The starting design was a 122-residue nanobody that had no well-defined position on its target, a thioesterase family protein from Cellvibrionales. The structures and binding effects described here may be plausible, but all were computed and none was measured.

Target sequence: MYSCTIRPRFNETDALGHISNTVLPSWFESARAPLFEDIIPSWTIANWPIILAHFEVDFLQQIFLGADVTITTQIQKVGNASFTVYHEAFQSNKKVAAGNAVLVFFDFKTQKTTAIPDDIRAILESNLG

Starting nanobody: QVQLQESGGGLVQPGGSLRLSCAASGFTFSSYNMSWVRQAPGEGREWVSRITSDQYIIYYADSVKGRFTIARDNVKNTLYLLMDSLKSDDTAVYYCARLKGPGGQNPGGGYWGQGTQVTVSS

In silico complex, binder last:
């Protein structure tokens, strides 16, 4: 299980004084960084082999300025060419959002999905939540 | 020329504390995300903690969360790791790493220091 801590910023608030729901996809994307460093430690922009095919976010409670948000990331499912990550966001010990993302191995030269390489598959399966 | 110089390692008893420092030179420190990585004897590299250039996002490995604190001083060009409640499993060489490119998140292709030894034993 991976985690990160985000310090919400004033420019992330909406007109009602809460943190805008629109930041959650970006926060979840940032939370995936340690996972990607485990599975693709030598990546470059030219050799990035993964696309985001789908995501869902549930907005469970309001998020406020002035307290940090902790996001957890775990592997939910491993398929042939894809895997699903699950995110939970917490503020002040309350779950404020949850979501998942489907990530697909993809060859940008051929424009086709590819099977998860065996070494990467082993890392993903060892981290199934 | 990018240089990263770690210091502050040593021998400490279980439950003890250490503060690691990493002096950075040869680049605009305040523009780069920074990381601590460790390598125990006979083990592969283990990512420990990361901090964004502006301190917006902080990452900890699950094995150190709640015990270690990463910090940076962008005026002194120094990265810190405050280690509390040390365990024998924390014994490793600790490396300071500049991530690839400004705002980069991938330690591959980045710059690493020489490392500082931390030994936790009774």
């Amino acid at each position: 299980m991976y985690s990160c801590t985000i310090r919400p910023r004033f420019n992330e608030t909406d007109a009602l004084g809460h943190i805008s729901n629109t930041v959650l996809p970006s926060w979840f994307e940032s939370a995936r960084a340690p996972l990607f460093e485990d599975i693709i430690p030598s990546w470059t922009i030219a050799n990035w082999p993964i696309i985001l095919a789908h995501f869902e976010v549930d907005f469970l409670q309001q998020i406020f300025l002035g307290a940090d948000v902790t996001i957890t990331t775990q592997i939910q499912k491993v398929g042939n060419a894809s895997f699903t990550v699950y995110h939970e966001a917490f503020q002040s010990n309350k779950k404020v959002a949850a979501g998942n993302a489907v990530l697909v191995f993809f060859d940008f030269k051929t424009q086709k999905t590819t099977a998860i390489p065996d070494d990467i598959r082993a890392i993903l399966e060892s981290n199934l939540g | 020329q990018v240089q990263l110089q770690e210091s502050g390692g040593g021998l400490v008893q279980p439950g003890g504390s250490l503060r690691l420092s990493c002096a950075a030179s040869g680049f605009t420190f305040s523009s780069y995300n920074m990381s601590w990585v460790r390598q125990a004897p006979g083990e592969g590299r283990e990512w420990v903690s990361r901090i964004t250039s502006d301190q917006y996002i902080i990452y900890y490995a699950d094995s150190v969360k709640g015990r270690f604190t990463i910090a940076r001083d962008n005026v002194k060009n120094t990265l810190y790791l405050l280690m509390d409640s040390l365990k024998s499993d924390d014994t490793a060489v600790y490396y300071c790493a500049r991530l690839k490119g400004p705002g980069g998140q991938n330690p591959g292709g980045g710059y690493w220091g020489q490392g500082t030894q931390v030994t936790v034993s009774s």

Residues are numbered sequentially along each chain, with no antibody numbering scheme. Each variant carried one edit to the nanobody and was compared with the running best, initially the starting design.

Changing asparagine 106 to glycine in CDR3 was disfavored by the calculation. The edit removed a polar side chain and may have loosened the loop, but neither version was placed reliably enough for contacts to explain the result.

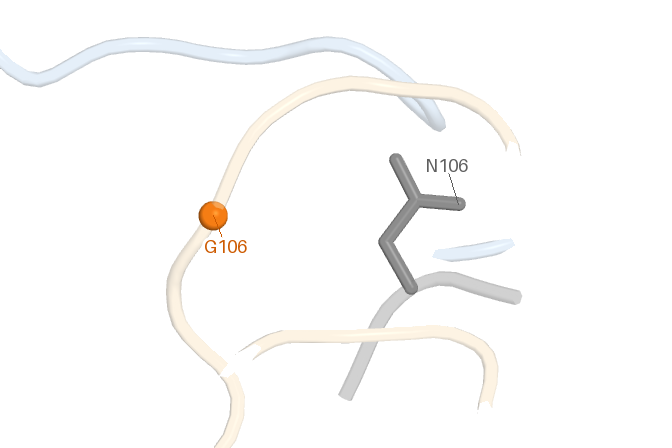
Asparagine 106 to glycine, with the old binder laid onto the new pose, the old residue gray and the new orange; target residues, blue in close-ups, are too distant to appear. Here and below, any dashes link polar atoms that lie close in one sampled model; the text goes by what most predictions agree on, which may be fewer bonds.

In CDR2, tyrosine 56 to phenylalanine was disfavored. Phenylalanine keeps the aromatic ring and lacks only the hydroxyl, which suggests that this group was useful. With both poses uncertain, no partner for it could be identified.

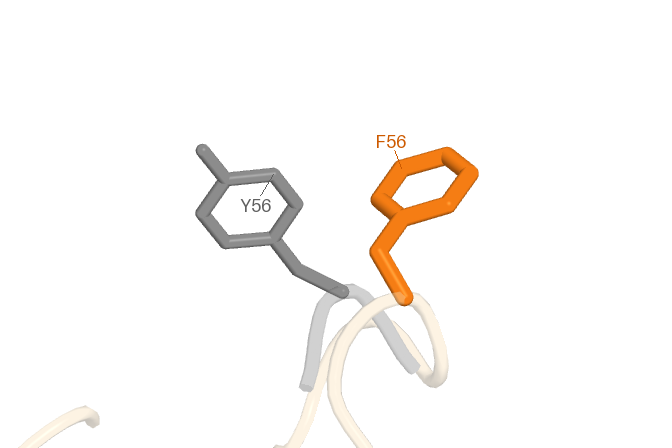
Tyrosine 56 to phenylalanine, with the old binder laid onto the new pose and no target residue near enough to draw.

Arginine 50 to leucine, also in CDR2, was disfavored by the calculation. A long, positively charged side chain became a shorter hydrophobic one. The nanobody still had no dependable placement, so the cause remained open.

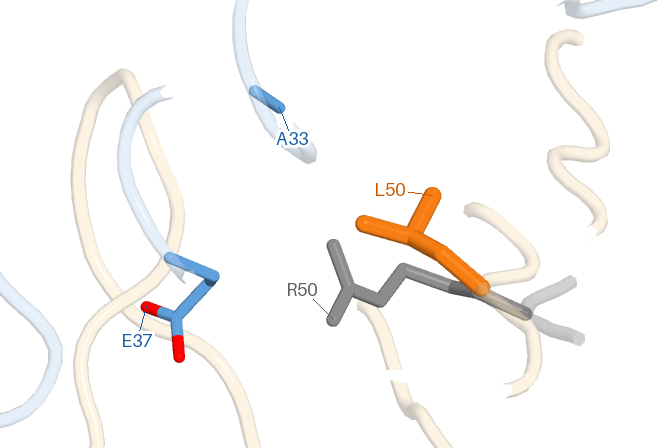
Arginine 50 to leucine, shown with target Ala33 and Glu37.

The CDR2 edit of aspartate 54 to asparagine came out disfavored. It removed a negative charge while nearly preserving shape, but there were no trustworthy contacts to connect that change to the target.

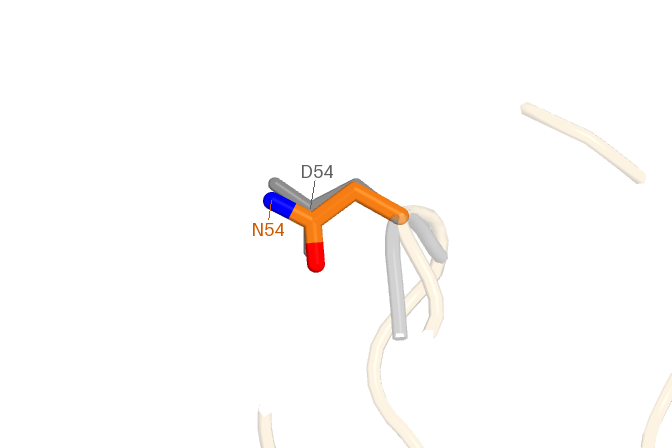
Aspartate 54 to asparagine, with the old binder overlaid on the new pose and no target residue in range.

When the edit was isoleucine 57 to leucine, the calculation disfavored it. This only moved the branch point of a hydrophobic CDR2 side chain, and the unresolved poses offered no explanation. The starting design remained the running best.

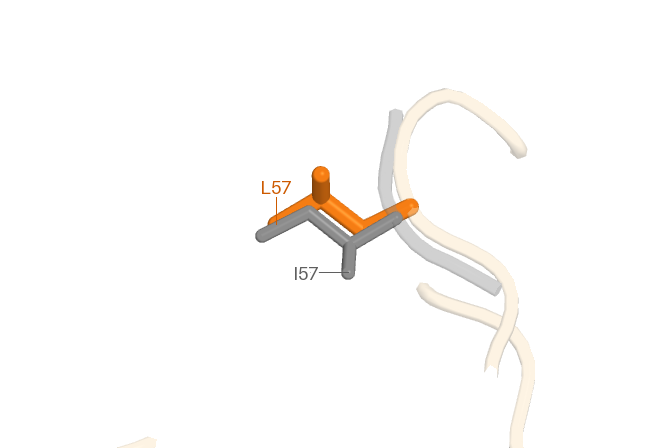
Isoleucine 57 to leucine, with the old binder overlaid on the new pose and no target residue close enough to show.

Glutamine 105 to arginine in CDR3 was strongly favored. The nanobody now took up a defined pose, in which Arg105 lay against Pro34 and Glu37 of a target helix and formed a salt bridge with target Asp38. Arginine offers this acidic patch a positive charge and a longer reach than glutamine, which plausibly helped settle the placement. This variant became the running best.

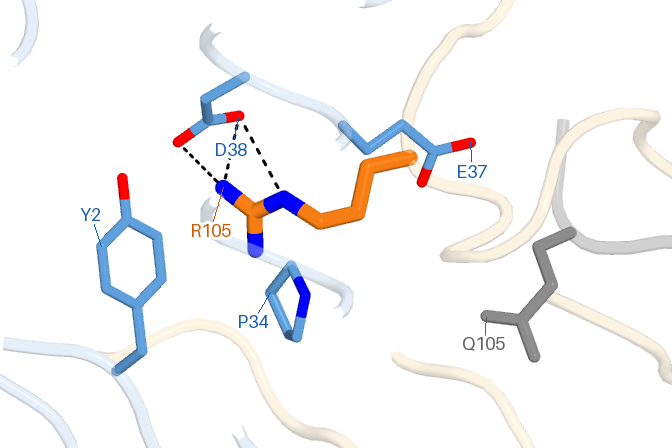
Glutamine 105 to arginine, with the old binder laid onto the new pose beside target Tyr2, Pro34, Glu37 and Asp38.

In the same loop, proline 102 to phenylalanine was favored by the calculation. The proline had rested on target Trp43, whereas the phenylalanine covered Ala33, Pro34 and Glu37 on the helix. Alanine, proline and the carbon stem of glutamate make a reasonable nonpolar seat for an aromatic ring. Nanobody Trp47 also came into contact with target Pro34.

Some interactions were given up. The backbone of nanobody Gly103 lost its hydrogen bond to target Glu37, and Arg105 lost both its contact with that glutamate and its salt bridge to target Asp38. The new packing apparently outweighed these losses, and Phe102 was carried forward alongside Arg105.

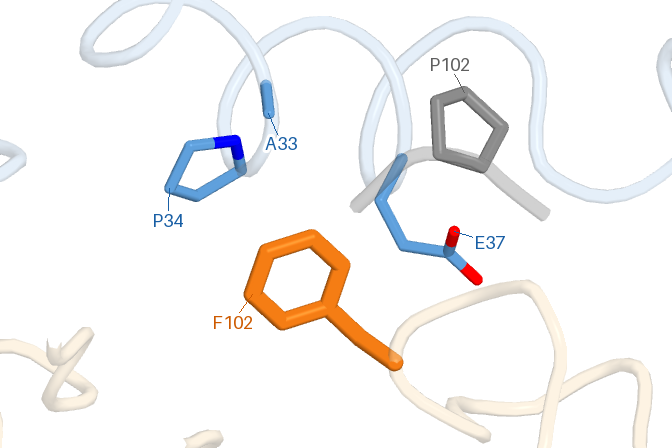
Proline 102 to phenylalanine, with the old binder laid onto the new pose beside target Ala33, Pro34 and Glu37.

Back in CDR2, isoleucine 58 to glycine was strongly disfavored. Ile58 had made a backbone-to-backbone hydrogen bond with Thr5 in a target strand, and the variant could no longer be placed reliably. Glycine can form the same bond, so the likelier problem was its flexibility, which makes a strand-like shape more costly to hold.

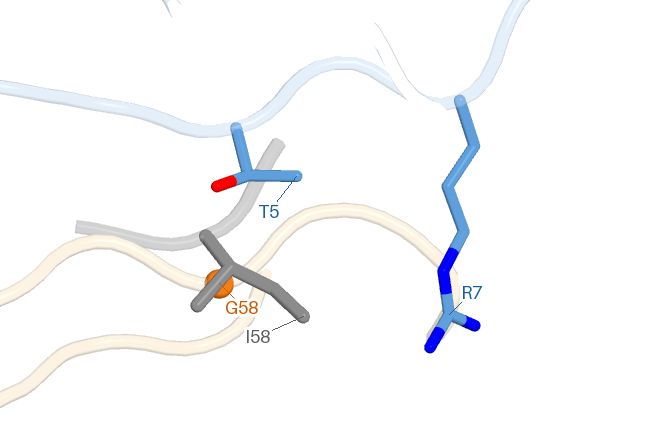
Isoleucine 58 to glycine, with the variant laid onto the earlier pose beside target Thr5 and Arg7.

Aspartate 54 to glutamate was neither favored nor disfavored. Asp54 had held target Arg9 through a salt bridge and a backbone hydrogen bond. The longer glutamate kept the charge but only grazed target Arg7, while nanobody Lys65 gained a hydrogen bond to target Ser3. Either the Arg9 interactions contributed little or the new bond made up for them. The edit was not kept.

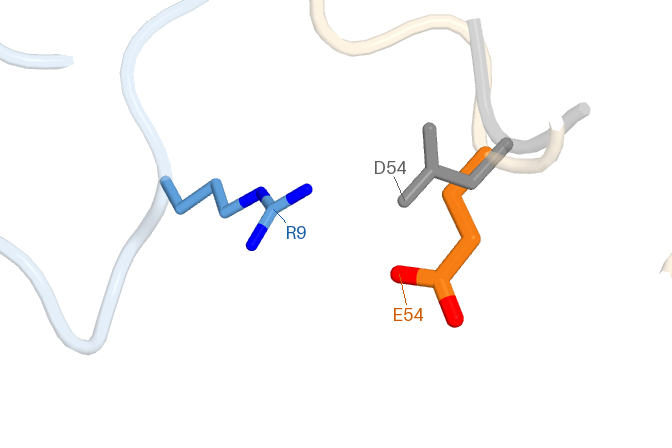
Aspartate 54 to glutamate, shown with target Arg9.

Changing aspartate 54 to proline left the calculation essentially indifferent. Proline gave up the bonds to target Arg9 and found no consistent partner. Nearby, nanobody Tyr56 lost its packing against target Ile6 and Arg9 and its hydrogen bond to Glu12. In return, nanobody Gln55 settled against target Arg9, and Lys65 bonded to target Ser3. This edge of the interface seemed able to trade contacts, at least in the established pose. The running best retained Asp54.

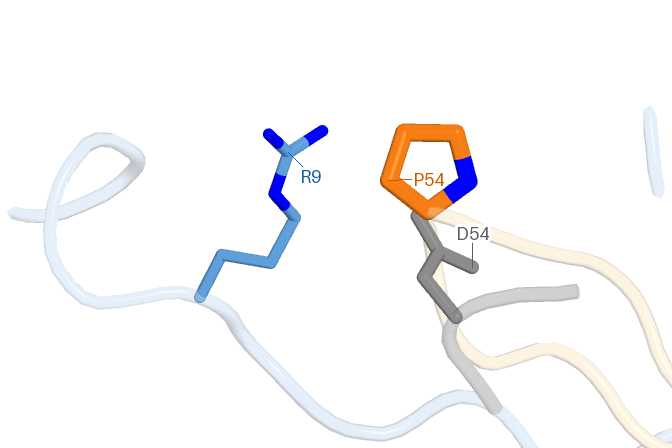
Aspartate 54 to proline, shown with target Arg9.

Tyrosine 56 to valine was heavily disfavored by the calculation. The tyrosine had nestled among target Ile6, Arg7, Arg9 and Glu12, pairing its backbone with that of Arg7 and hydrogen bonding to Glu12 and Trp27. With valine, the pose became uncertain. A short, branched side chain probably could not fill this site, and it had no polar tip to offer those partners.

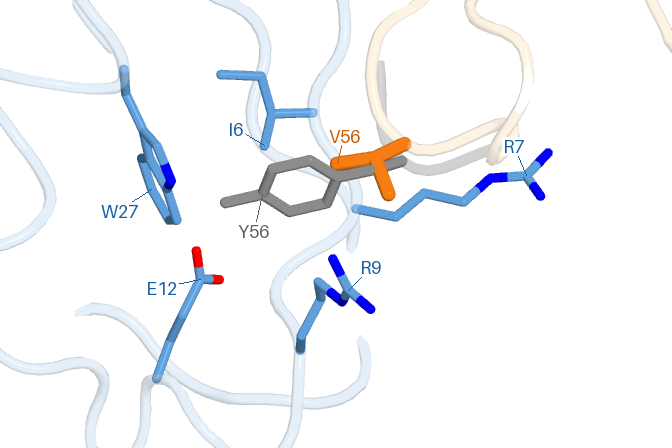
Tyrosine 56 to valine, shown with target Ile6, Arg7, Arg9, Glu12 and Trp27.

The variant taking glycine 101 to proline in CDR3 was strongly disfavored. Glycine had only brushed target Glu37, and proline made no lasting contact, so the more telling changes lay elsewhere. Nanobody Trp47 and Phe102 both lost their packing against target Pro34, although nanobody Arg50 gained a salt bridge to target Glu37. Proline's restricted backbone may have reshaped the loop and drawn the aromatic rings away from Pro34, a loss the new charge pair apparently could not offset.

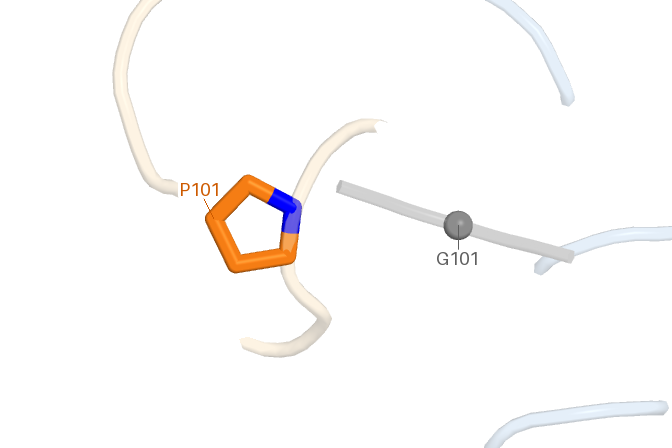
Glycine 101 to proline, with the old binder laid onto the new pose and no target residue near enough to draw.

Editing tyrosine 59 to leucine in CDR2 was disfavored by a wide margin. Tyr59 had spanned two parts of the target, touching Cys4 on the strand and Ala33 and Pro34 on the helix, with a hydrogen bond to the backbone of Ser30. The leucine variant had no reliable pose. Leucine is hydrophobic, but it lacks the flat ring and hydroxyl that presumably let tyrosine bridge these surfaces.

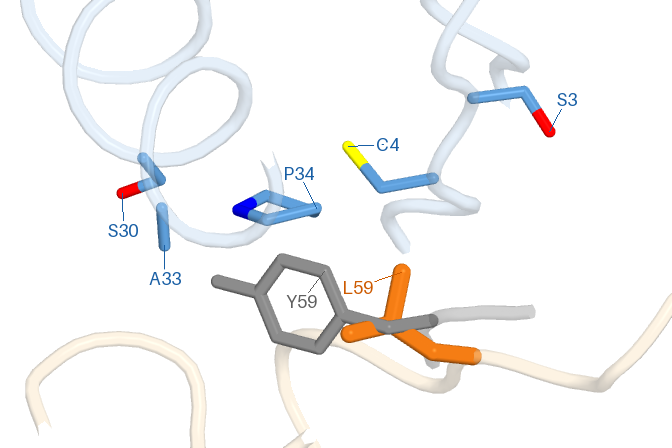
Tyrosine 59 to leucine, shown with target Ser3, Cys4, Ser30, Ala33 and Pro34.

Isoleucine 58 to serine was favored by the calculation. Both residues made the same backbone hydrogen bond with target Thr5, so the contacts did not explain the gain. One possibility is that a small polar side chain suits the surroundings of target Thr5 and Arg7 better than a bulky hydrophobic one, while restraining the backbone more than glycine does. Ser58 joined the running best.

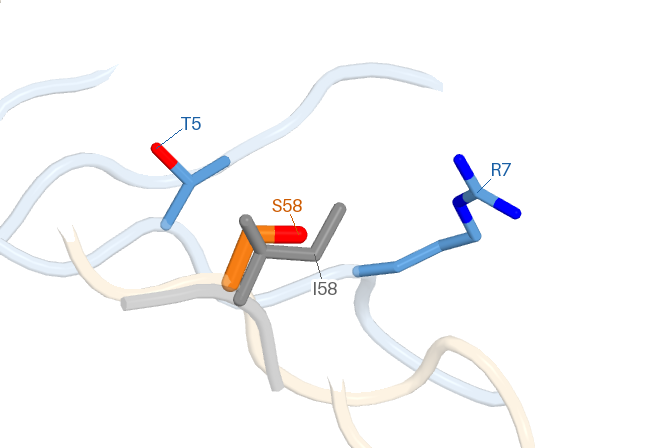
Isoleucine 58 to serine, shown with target Thr5 and Arg7.

On this background, tyrosine 56 to phenylalanine was strongly disfavored. Phenylalanine preserved the backbone bond with target Arg7 and still lay against Arg7 and Arg9. However, the hydrogen bonds to target Glu12 and Trp27 disappeared, along with the packing against Ile6 and Glu12. A tyrosine hydroxyl can donate a hydrogen bond to a carboxylate and accept one from a tryptophan's ring NH, and here it probably anchored the whole side chain. That reading also fits the valine result and the same phenylalanine edit in the starting design.

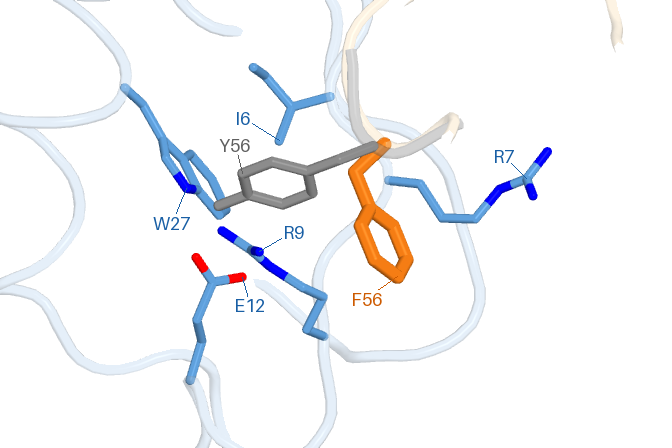
Tyrosine 56 to phenylalanine, shown with target Ile6, Arg7, Arg9, Glu12 and Trp27.

The best design overall combined glutamine 105 to arginine, proline 102 to phenylalanine and isoleucine 58 to serine. It was strongly favored over the start, and its interface was predicted with moderate confidence.

Final nanobody: QVQLQESGGGLVQPGGSLRLSCAASGFTFSSYNMSWVRQAPGEGREWVSRITSDQYISYYADSVKGRFTIARDNVKNTLYLLMDSLKSDDTAVYYCARLKGFGGRNPGGGYWGQGTQVTVSS

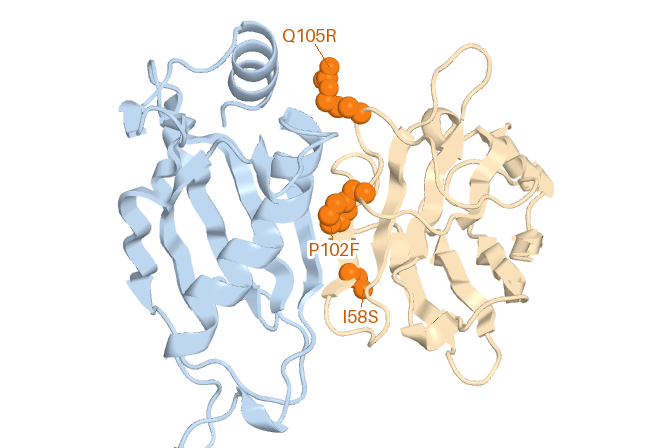
The whole final complex, with the target pale blue, the nanobody pale orange and the side chains of Ser58, Phe102 and Arg105 as orange spheres.

Against this target, the predictions favor a binder that pairs its backbone with the N-terminal strand while covering the neighboring helix. Nanobody positions 56, 58 and 60 supplied that pairing, to target Arg7, Thr5 and Ser3 respectively. The clearest side-chain preferences are for tyrosine at 56, reaching target Glu12 and Trp27, and tyrosine at 59, linking strand and helix. Between them, Ile57 rested against target Cys4 and Ile6, and serine was the preferred residue of those tried at 58. Position 54 tolerated glutamate and proline once a pose was established, though asparagine was disfavored at the start.

On the helix, the predictions favor an aromatic ring at nanobody position 102, over target Ala33 and Pro34, and arginine at 105, near target Asp38. They argue against removing either tyrosine's ring or the hydroxyl at 56, loosening position 58 with glycine, or stiffening position 101 with proline. Individual salt bridges were a poor guide to predicted binding, so keeping or adding one is not expected to justify sacrificing the aromatic packing around target Pro34.